Reading an antibody interface with a transposase zinc-finger protein

A glutamate sits on a strand of our target, flanked in sequence by leucine and methionine, with more acidic residues in the loop just beyond. The target is a transposase IS204/IS1001/IS1096/IS1165 zinc-finger domain-containing protein from Bacillota, possibly just one domain of it, and the binder is an antibody Fv.

Target sequence: MSNFYYIEEMLSLKEAEVTSLEMLEDKQILHLSIPKKEQCCPHCHTRTSRIKDYRSQTVFIAIVNDLPVYAQFRKRRYSCPACYRTFYPSLSFVQPYQRRSQ

Starting binder: VH: EVQLVESGGGLVQPGRSLRLSCTASGFSLSSSRMSWVRQAPGKGLEWVAEIVLEWSTIHTEYAESVKGRFTISRDDSKSIVYLQMNSLRTEDTALYYCTRRNSRTPGSPPEPPKKTRVWGKGTTVTVSS VL: DIQMTQSPSSVSASVGDRVTITCRASQSIIDILNWYQQKPGKAPKLLIIAAKKLYSGVPSRFSGSGSGTDFTLTISSLQPEDFASYFCQQDISYPYTFGGGTKVEME

Binder residues carry H: for the heavy chain or L: for the light chain, while target residues, such as that glutamate, Glu22, have no prefix. Numbering runs sequentially along each chain and follows no antibody scheme. Nothing here is measured: the structures are computer models, and the binding effects are predicted from them. Each round mutates the current lead, the best design so far, and is judged against it.

Round 1. Does the L:D91E/L:S93N variant retain less predicted affinity than the starting design?

Result: Yes, it retains less. In the third light-chain loop, L:Asp91 forms a salt bridge and a backbone hydrogen bond with Lys27, while L:Ser93 grazes Thr58. The variant cannot be placed reliably on the target, so its contacts are unknown and neither mutation can be blamed alone. We keep the starting design.

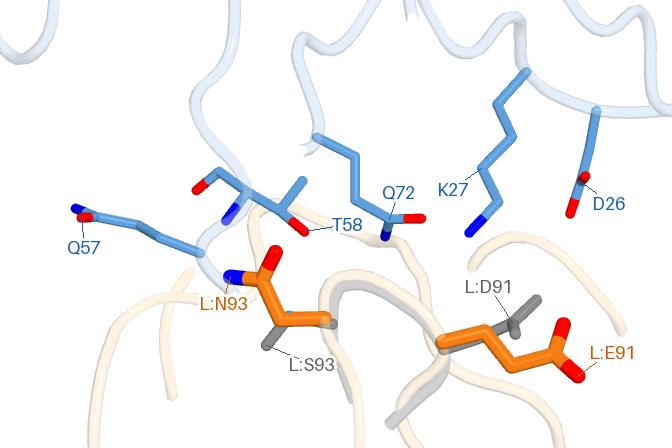
L:D91E/L:S93N overlaid on the earlier pose near Asp26, Lys27 and Thr58, with old side chains gray, new ones orange and target residues blue. In every panel, a dashed line is a polar contact in that particular model; the text counts only contacts that most of the models share.

Round 2. True or false: L:I92M strengthens binding to the target.

Result: False; predicted binding is essentially unchanged. L:Ile92 rests against Tyr70 and makes a backbone hydrogen bond to Thr58, whereas methionine only brushes Thr58. The contacts do not explain why this loss is tolerated. Isoleucine stays.

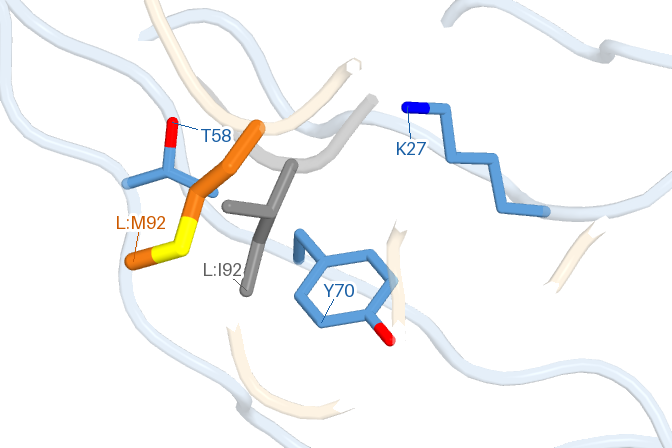
L:I92M beside Lys27, Thr58 and Tyr70.

Round 3. What is the impact of H:W55T/H:R101L on binding strength?

Result: Predicted binding strength decreases. H:Trp55, in the second heavy-chain loop, lies against Phe4 and Ser20. H:Arg101, in the third, touches Leu24 and forms salt bridges with Glu25 and Asp26. The variant has no dependable pose. Losing either the aromatic bulk or the charge could be responsible, and we set the pair aside.

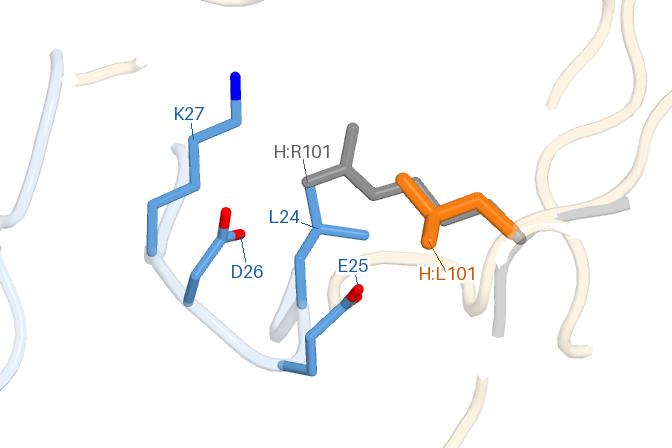
H:R101L overlaid on the earlier pose near Leu24, Glu25, Asp26 and Lys27.

Round 4. How would H:R117Y change the interaction with the target?

Result: It is predicted to weaken it. H:Arg117, late in the third heavy-chain loop, forms a salt bridge with Glu25. The tyrosine variant finds no convincing placement, plausibly because a neutral ring cannot replace that charge pairing. Arginine stays.

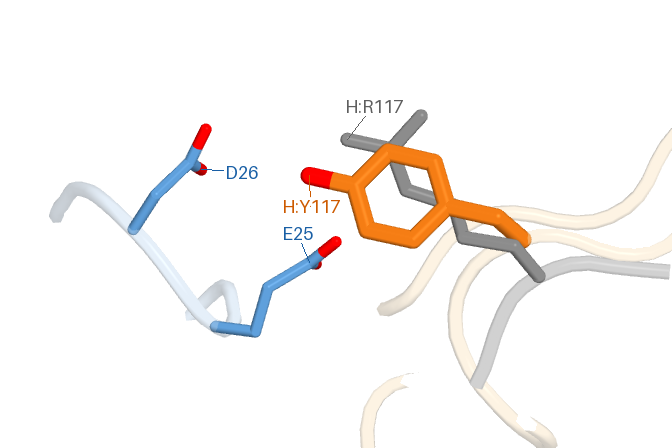
H:R117Y overlaid on the earlier pose near Glu25 and Asp26.

Round 5. What verdict would you give H:E54L for binding the target?

Result: Favourable; predicted binding goes up. H:Glu54, in the second heavy-chain loop, presses against Ser20 and Glu22, putting negative charge beside negative charge. Leucine keeps that packing and also reaches His31. Relief of the repulsion probably helps, even though H:Arg101 loses its contact with Leu24 and its salt bridge to Glu25. This variant becomes the current lead.

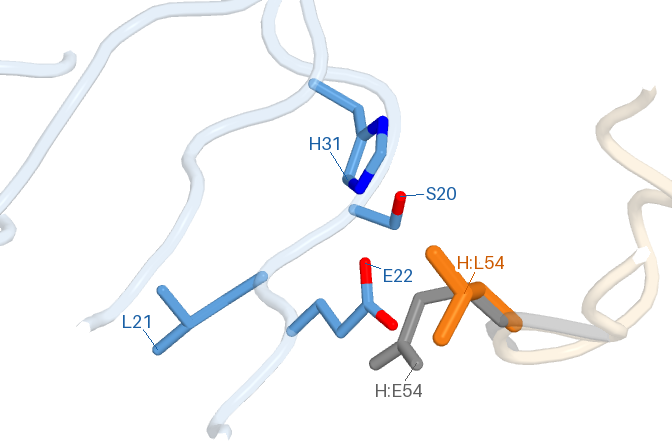
H:E54L beside Ser20, Glu22 and His31.

Round 6. If we swap in H:P106F, does the binder hold onto the target any differently?

Result: Not really; the predicted hold is about the same. H:Pro106, in the third heavy-chain loop, sits against Leu21 and Met23. Phenylalanine does too, and adds a main-chain hydrogen bond with Leu21, but H:Trp55 slips off Ser20. Gain and loss may cancel, and we keep proline.

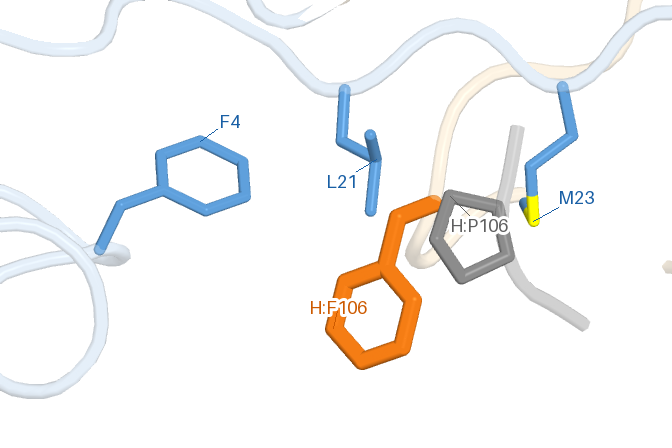
H:P106F beside Phe4, Leu21 and Met23.

Round 7. Does the H:W55T/L:S93D variant retain less affinity than the current lead?

Result: No, it is predicted to hold more. H:Thr55 trades tryptophan's packing on Ser20 for a hydrogen bond to the backbone of Thr19. Where L:Ser93 simply leans on Thr58, aspartate contacts Gln57 and Thr58 and hydrogen-bonds to the latter's backbone and side chain. Elsewhere, H:Arg101 regains Leu24 and H:Glu61 loses its bond to Ser56.

Short polar side chains seem to suit these polar partners, though we cannot divide the credit. Both mutations enter the current lead. Since H:W55T is acceptable here, suspicion for round 3 leans toward H:R101L.

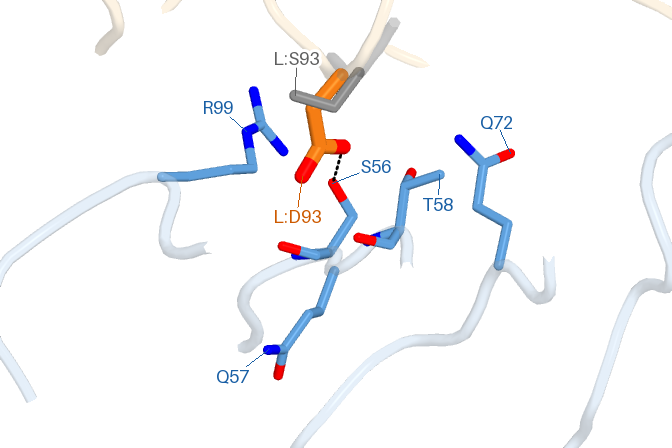
L:S93D beside Ser56, Gln57 and Thr58.

Round 8. True or false: H:R104F strengthens binding to the target.

Result: False; predicted binding gets weaker. H:Arg104, in the third heavy-chain loop, packs against Met23 and pairs with it backbone to backbone. Phenylalanine preserves only the backbone bond. Meanwhile, H:Thr55 switches its hydrogen bond from Thr19 to Ser20, and H:Thr116 gains one to Glu25. A rigid ring may fit poorly beside this strand, and arginine stays.

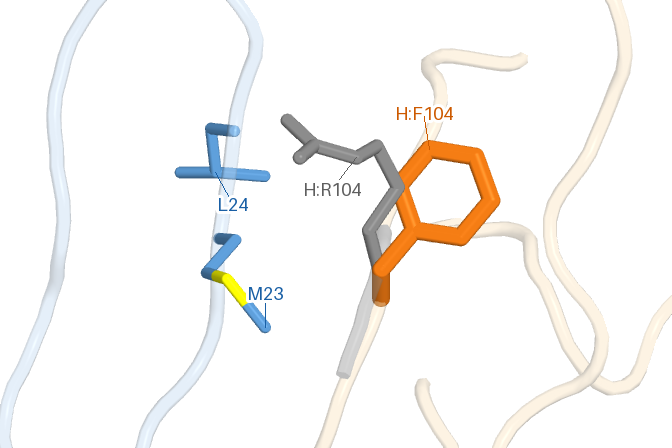
H:R104F beside Met23 and Leu24.

Round 9. What impact does H:R101K have on binding strength?

Result: Computed binding strength is essentially unaffected. Lysine gives up arginine's contact with Leu24 and salt bridge to Asp26, while remaining near the like-charged Lys27. Hydrogen bonds appear from H:Thr55 to Ser20, H:Glu61 to Ser56 and H:Thr116 to Glu25. These may compensate, as may keeping a positive charge near the acidic loop. The current lead stands.

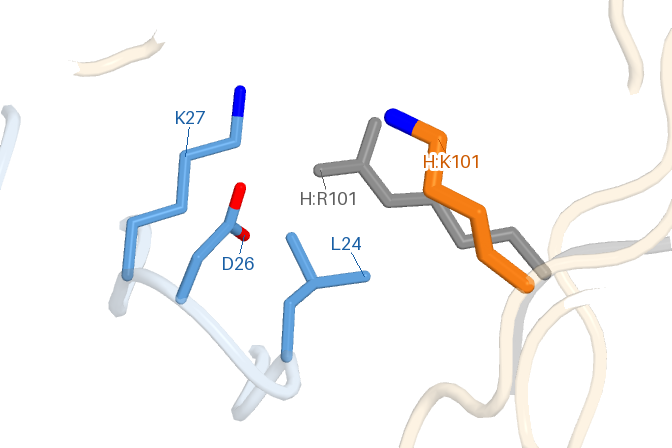
H:R101K beside Leu24, Asp26 and Lys27.

Round 10. How would H:L54D change the interaction with the target?

Result: It would be expected to weaken it. Leucine lies against Glu22 and His31; aspartate keeps His31 and hydrogen-bonds to Ser20, but no longer packs against Glu22. Both acids have now fared worse than leucine, suggesting that this spot near Glu22 prefers an uncharged, hydrophobic neighbour. Leucine stays.

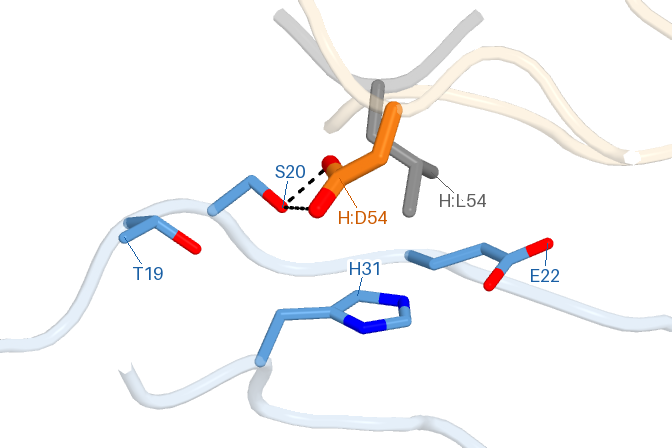
H:L54D beside Ser20, Glu22 and His31.

Round 11. What verdict would you give H:T55G/L:D91E?

Result: Neutral; predicted binding is flat. H:Gly55 loses the bond to Thr19 and merely skims Ser20. L:Glu91 makes no lasting contact, giving up aspartate's bonds to Lys27 but also escaping the like charge of Asp26. These effects may offset one another, although a paired change cannot show that either mutation is harmless alone. Neither is kept.

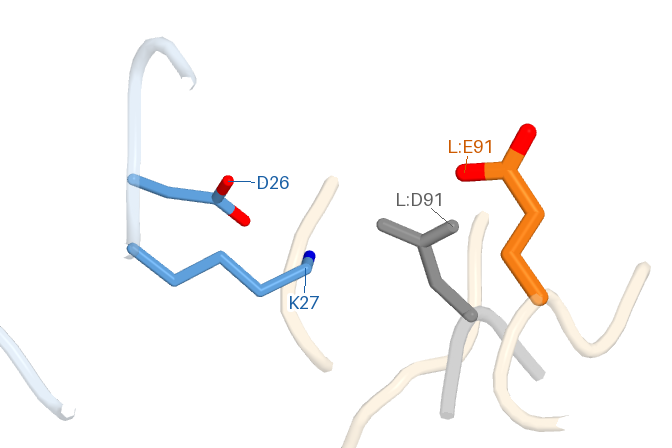
L:D91E beside Asp26 and Lys27.

Round 12. If we swap in H:R33P, does the binder hold on any differently?

Result: Yes, its predicted hold is far weaker. H:Arg33, in the first heavy-chain loop, forms a salt bridge with Glu22, and the proline variant yields no trustworthy pose. Proline removes the charge and also constrains the backbone, so the damage could involve both lost attraction and a distorted loop. We keep arginine.

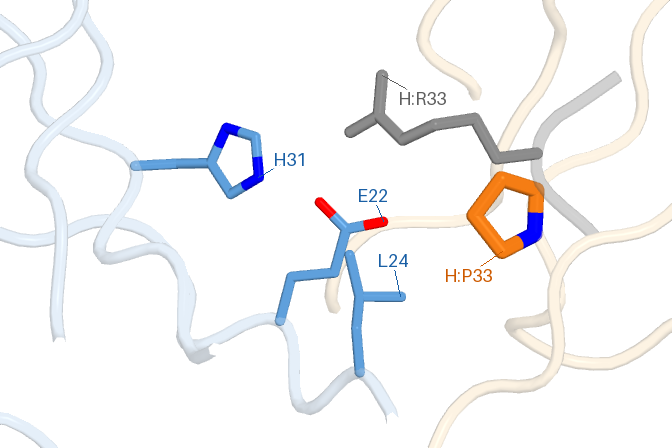
H:R33P with Glu22, Leu24 and His31.

Round 13. Does the H:R104L variant retain less affinity than the current lead?

Result: No, its predicted affinity is about the same. Leucine keeps the backbone bond to Met23 and loses the packing, while H:Pro106 picks up contact with Met23. Compare round 8: leucine and phenylalanine both remove the charge, so the ring's shape or the missing compensation seems a likelier reason for that decline. The current lead is unchanged.

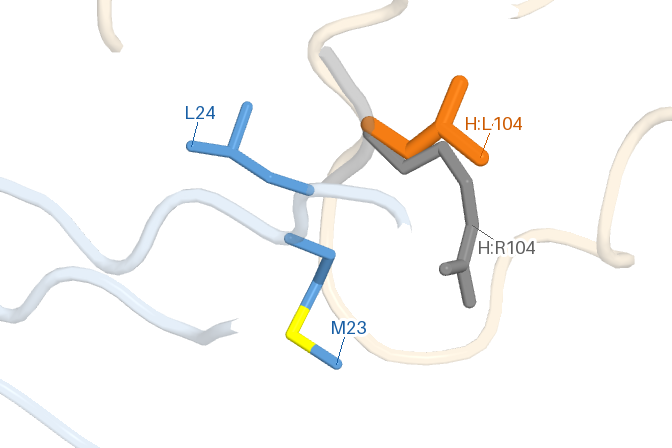
H:R104L beside Met23 and Leu24.

Round 14. True or false: H:R101Y strengthens binding to the target.

Result: False; modelled binding gets weaker. Tyrosine still touches Leu24, but offers Asp26 a hydrogen bond in place of a salt bridge. With lysine tolerated and leucine part of a losing pair, positive charge appears to matter more here than packing. Arginine stays.

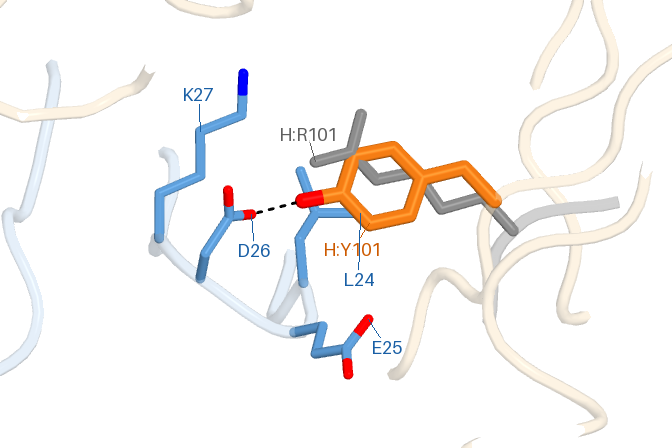
H:R101Y beside Leu24, Glu25, Asp26 and Lys27.

Round 15. Can you identify the impact of L:Y94D on binding strength?

Result: Predicted binding strength decreases. L:Tyr94, in the third light-chain loop, lightly touches Ser56 and Gln72. Aspartate makes a hydrogen bond to Ser56 and a backbone bond to Arg55, but L:Ile30 loses Tyr70. The new bonds may not repay that lost packing and the cost of drawing a charge out of water. We keep tyrosine.

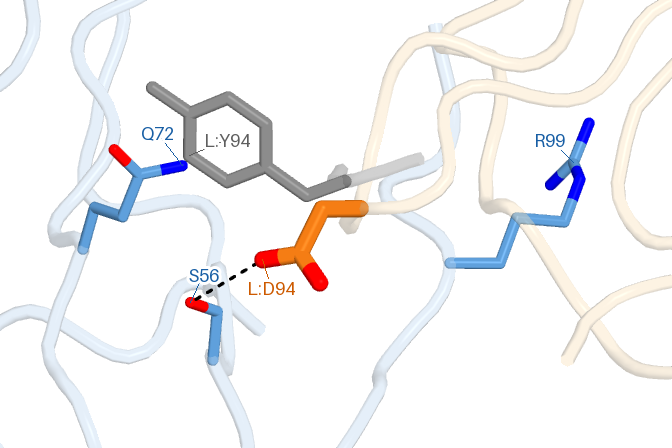
L:Y94D beside Ser56, Gln72 and Arg99.

Round 16. How would H:R33Y/L:I30Y change the interaction?

Result: The prediction is that it would weaken it. In the first light-chain loop, L:Tyr30 keeps isoleucine's contact with Tyr70, adds packing against Phe60, and hydrogen-bonds to Gln98 and the Phe60 backbone. H:Tyr33 replaces the Glu22 salt bridge with packing and a hydrogen bond. H:Leu54 and H:Ser103 stop packing against Glu22, and H:Arg101 loses its bridge to Asp26. Disruption around Glu22 would fit round 12, but neither mutation is tested alone. Both are dropped.

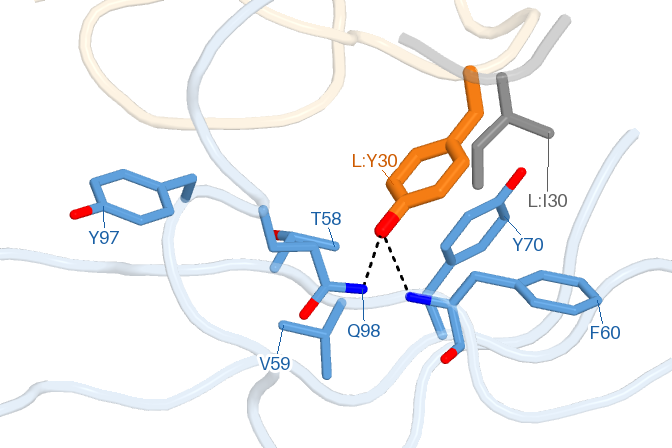
L:I30Y beside Phe60, Tyr70 and Gln98.

Round 17. What is your verdict on L:S28M for binding the target?

Result: Neutral; computed binding is flat. Neither serine nor methionine engages the target consistently from this position in the first light-chain loop, which probably explains the indifference. Serine stays.

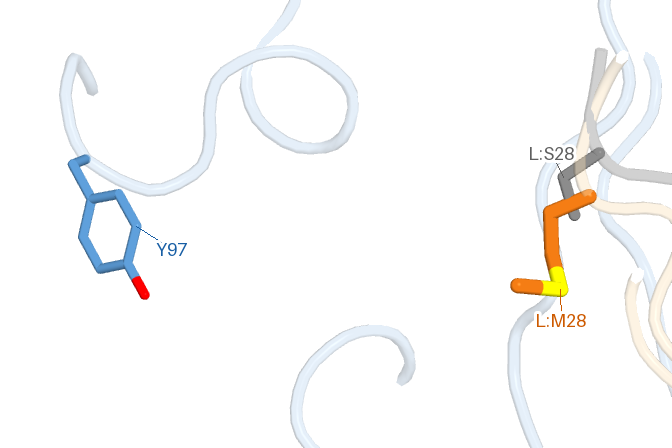
L:S28M with Tyr97.

Round 18. If we swap in L:I32F, does the binder hold onto the target any differently?

Result: Yes, it is predicted to hold on better. L:Ile32, also in the first light-chain loop, touches only Tyr70, whereas phenylalanine spans Lys27, Ile29, Thr58 and Tyr70. The pose shifts: H:Thr116 hydrogen-bonds to Glu25, L:Ile49 meets Glu25 and L:Ala50 meets Asp26. H:Arg117 loses its bridge to Glu25, and L:Asp91 leaves Asp26 and gives up its backbone bond to Lys27. The broad ring probably covers this patch more fully, and the mutation is kept.

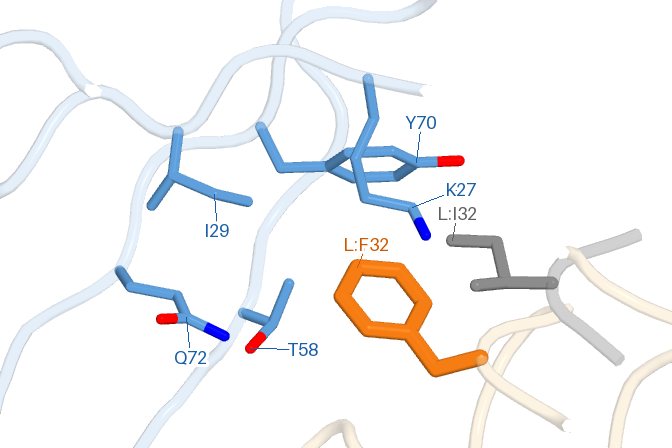
L:I32F beside Lys27, Ile29, Thr58 and Tyr70.

The best design overall carries H:E54L/H:W55T/L:I32F/L:S93D. It is predicted to bind far better than the start, with moderate confidence in the modelled interface.

Final binder: VH: EVQLVESGGGLVQPGRSLRLSCTASGFSLSSSRMSWVRQAPGKGLEWVAEIVLLTSTIHTEYAESVKGRFTISRDDSKSIVYLQMNSLRTEDTALYYCTRRNSRTPGSPPEPPKKTRVWGKGTTVTVSS VL: DIQMTQSPSSVSASVGDRVTITCRASQSIIDFLNWYQQKPGKAPKLLIIAAKKLYSGVPSRFSGSGSGTDFTLTISSLQPEDFASYFCQQDIDYPYTFGGGTKVEME

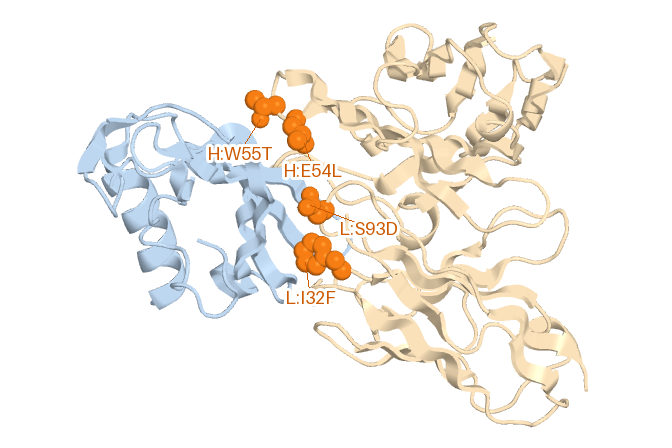
The whole final complex, with the target pale blue, the binder pale orange and side chains that differ from the start as orange spheres.

So what does this target want from a binder? Around Glu22, the predictions favour a salt bridge from H:Arg33 and hydrophobic packing from H:Leu54, alongside a hydrogen bond from H:Ser103. Near Glu25 and Asp26, they favour positive charge, either arginine or lysine, at H:101. Arginine also beats tyrosine at H:117, although its salt bridge is absent from the final pose. At H:104, where the backbone pairs with Met23, arginine or leucine serves.

On the light chain, the predictions favour the aromatic L:Phe32 across the patch around Ile29 and Tyr70. They also favour the short polar pair H:Thr55 and L:Asp93, taken together, which in the final model hydrogen-bond to Thr19 and Ser56 respectively.

They argue against acids at H:54, aspartate at L:94, tyrosine at H:101, phenylalanine at H:104 and, above all, proline at H:33. Extra hydrogen bonds alone are a poor guide, since several variants gain them and still lose predicted affinity. The favoured designs match the target's acidic residues with positive charge and fit hydrophobic side chains closely against its strands.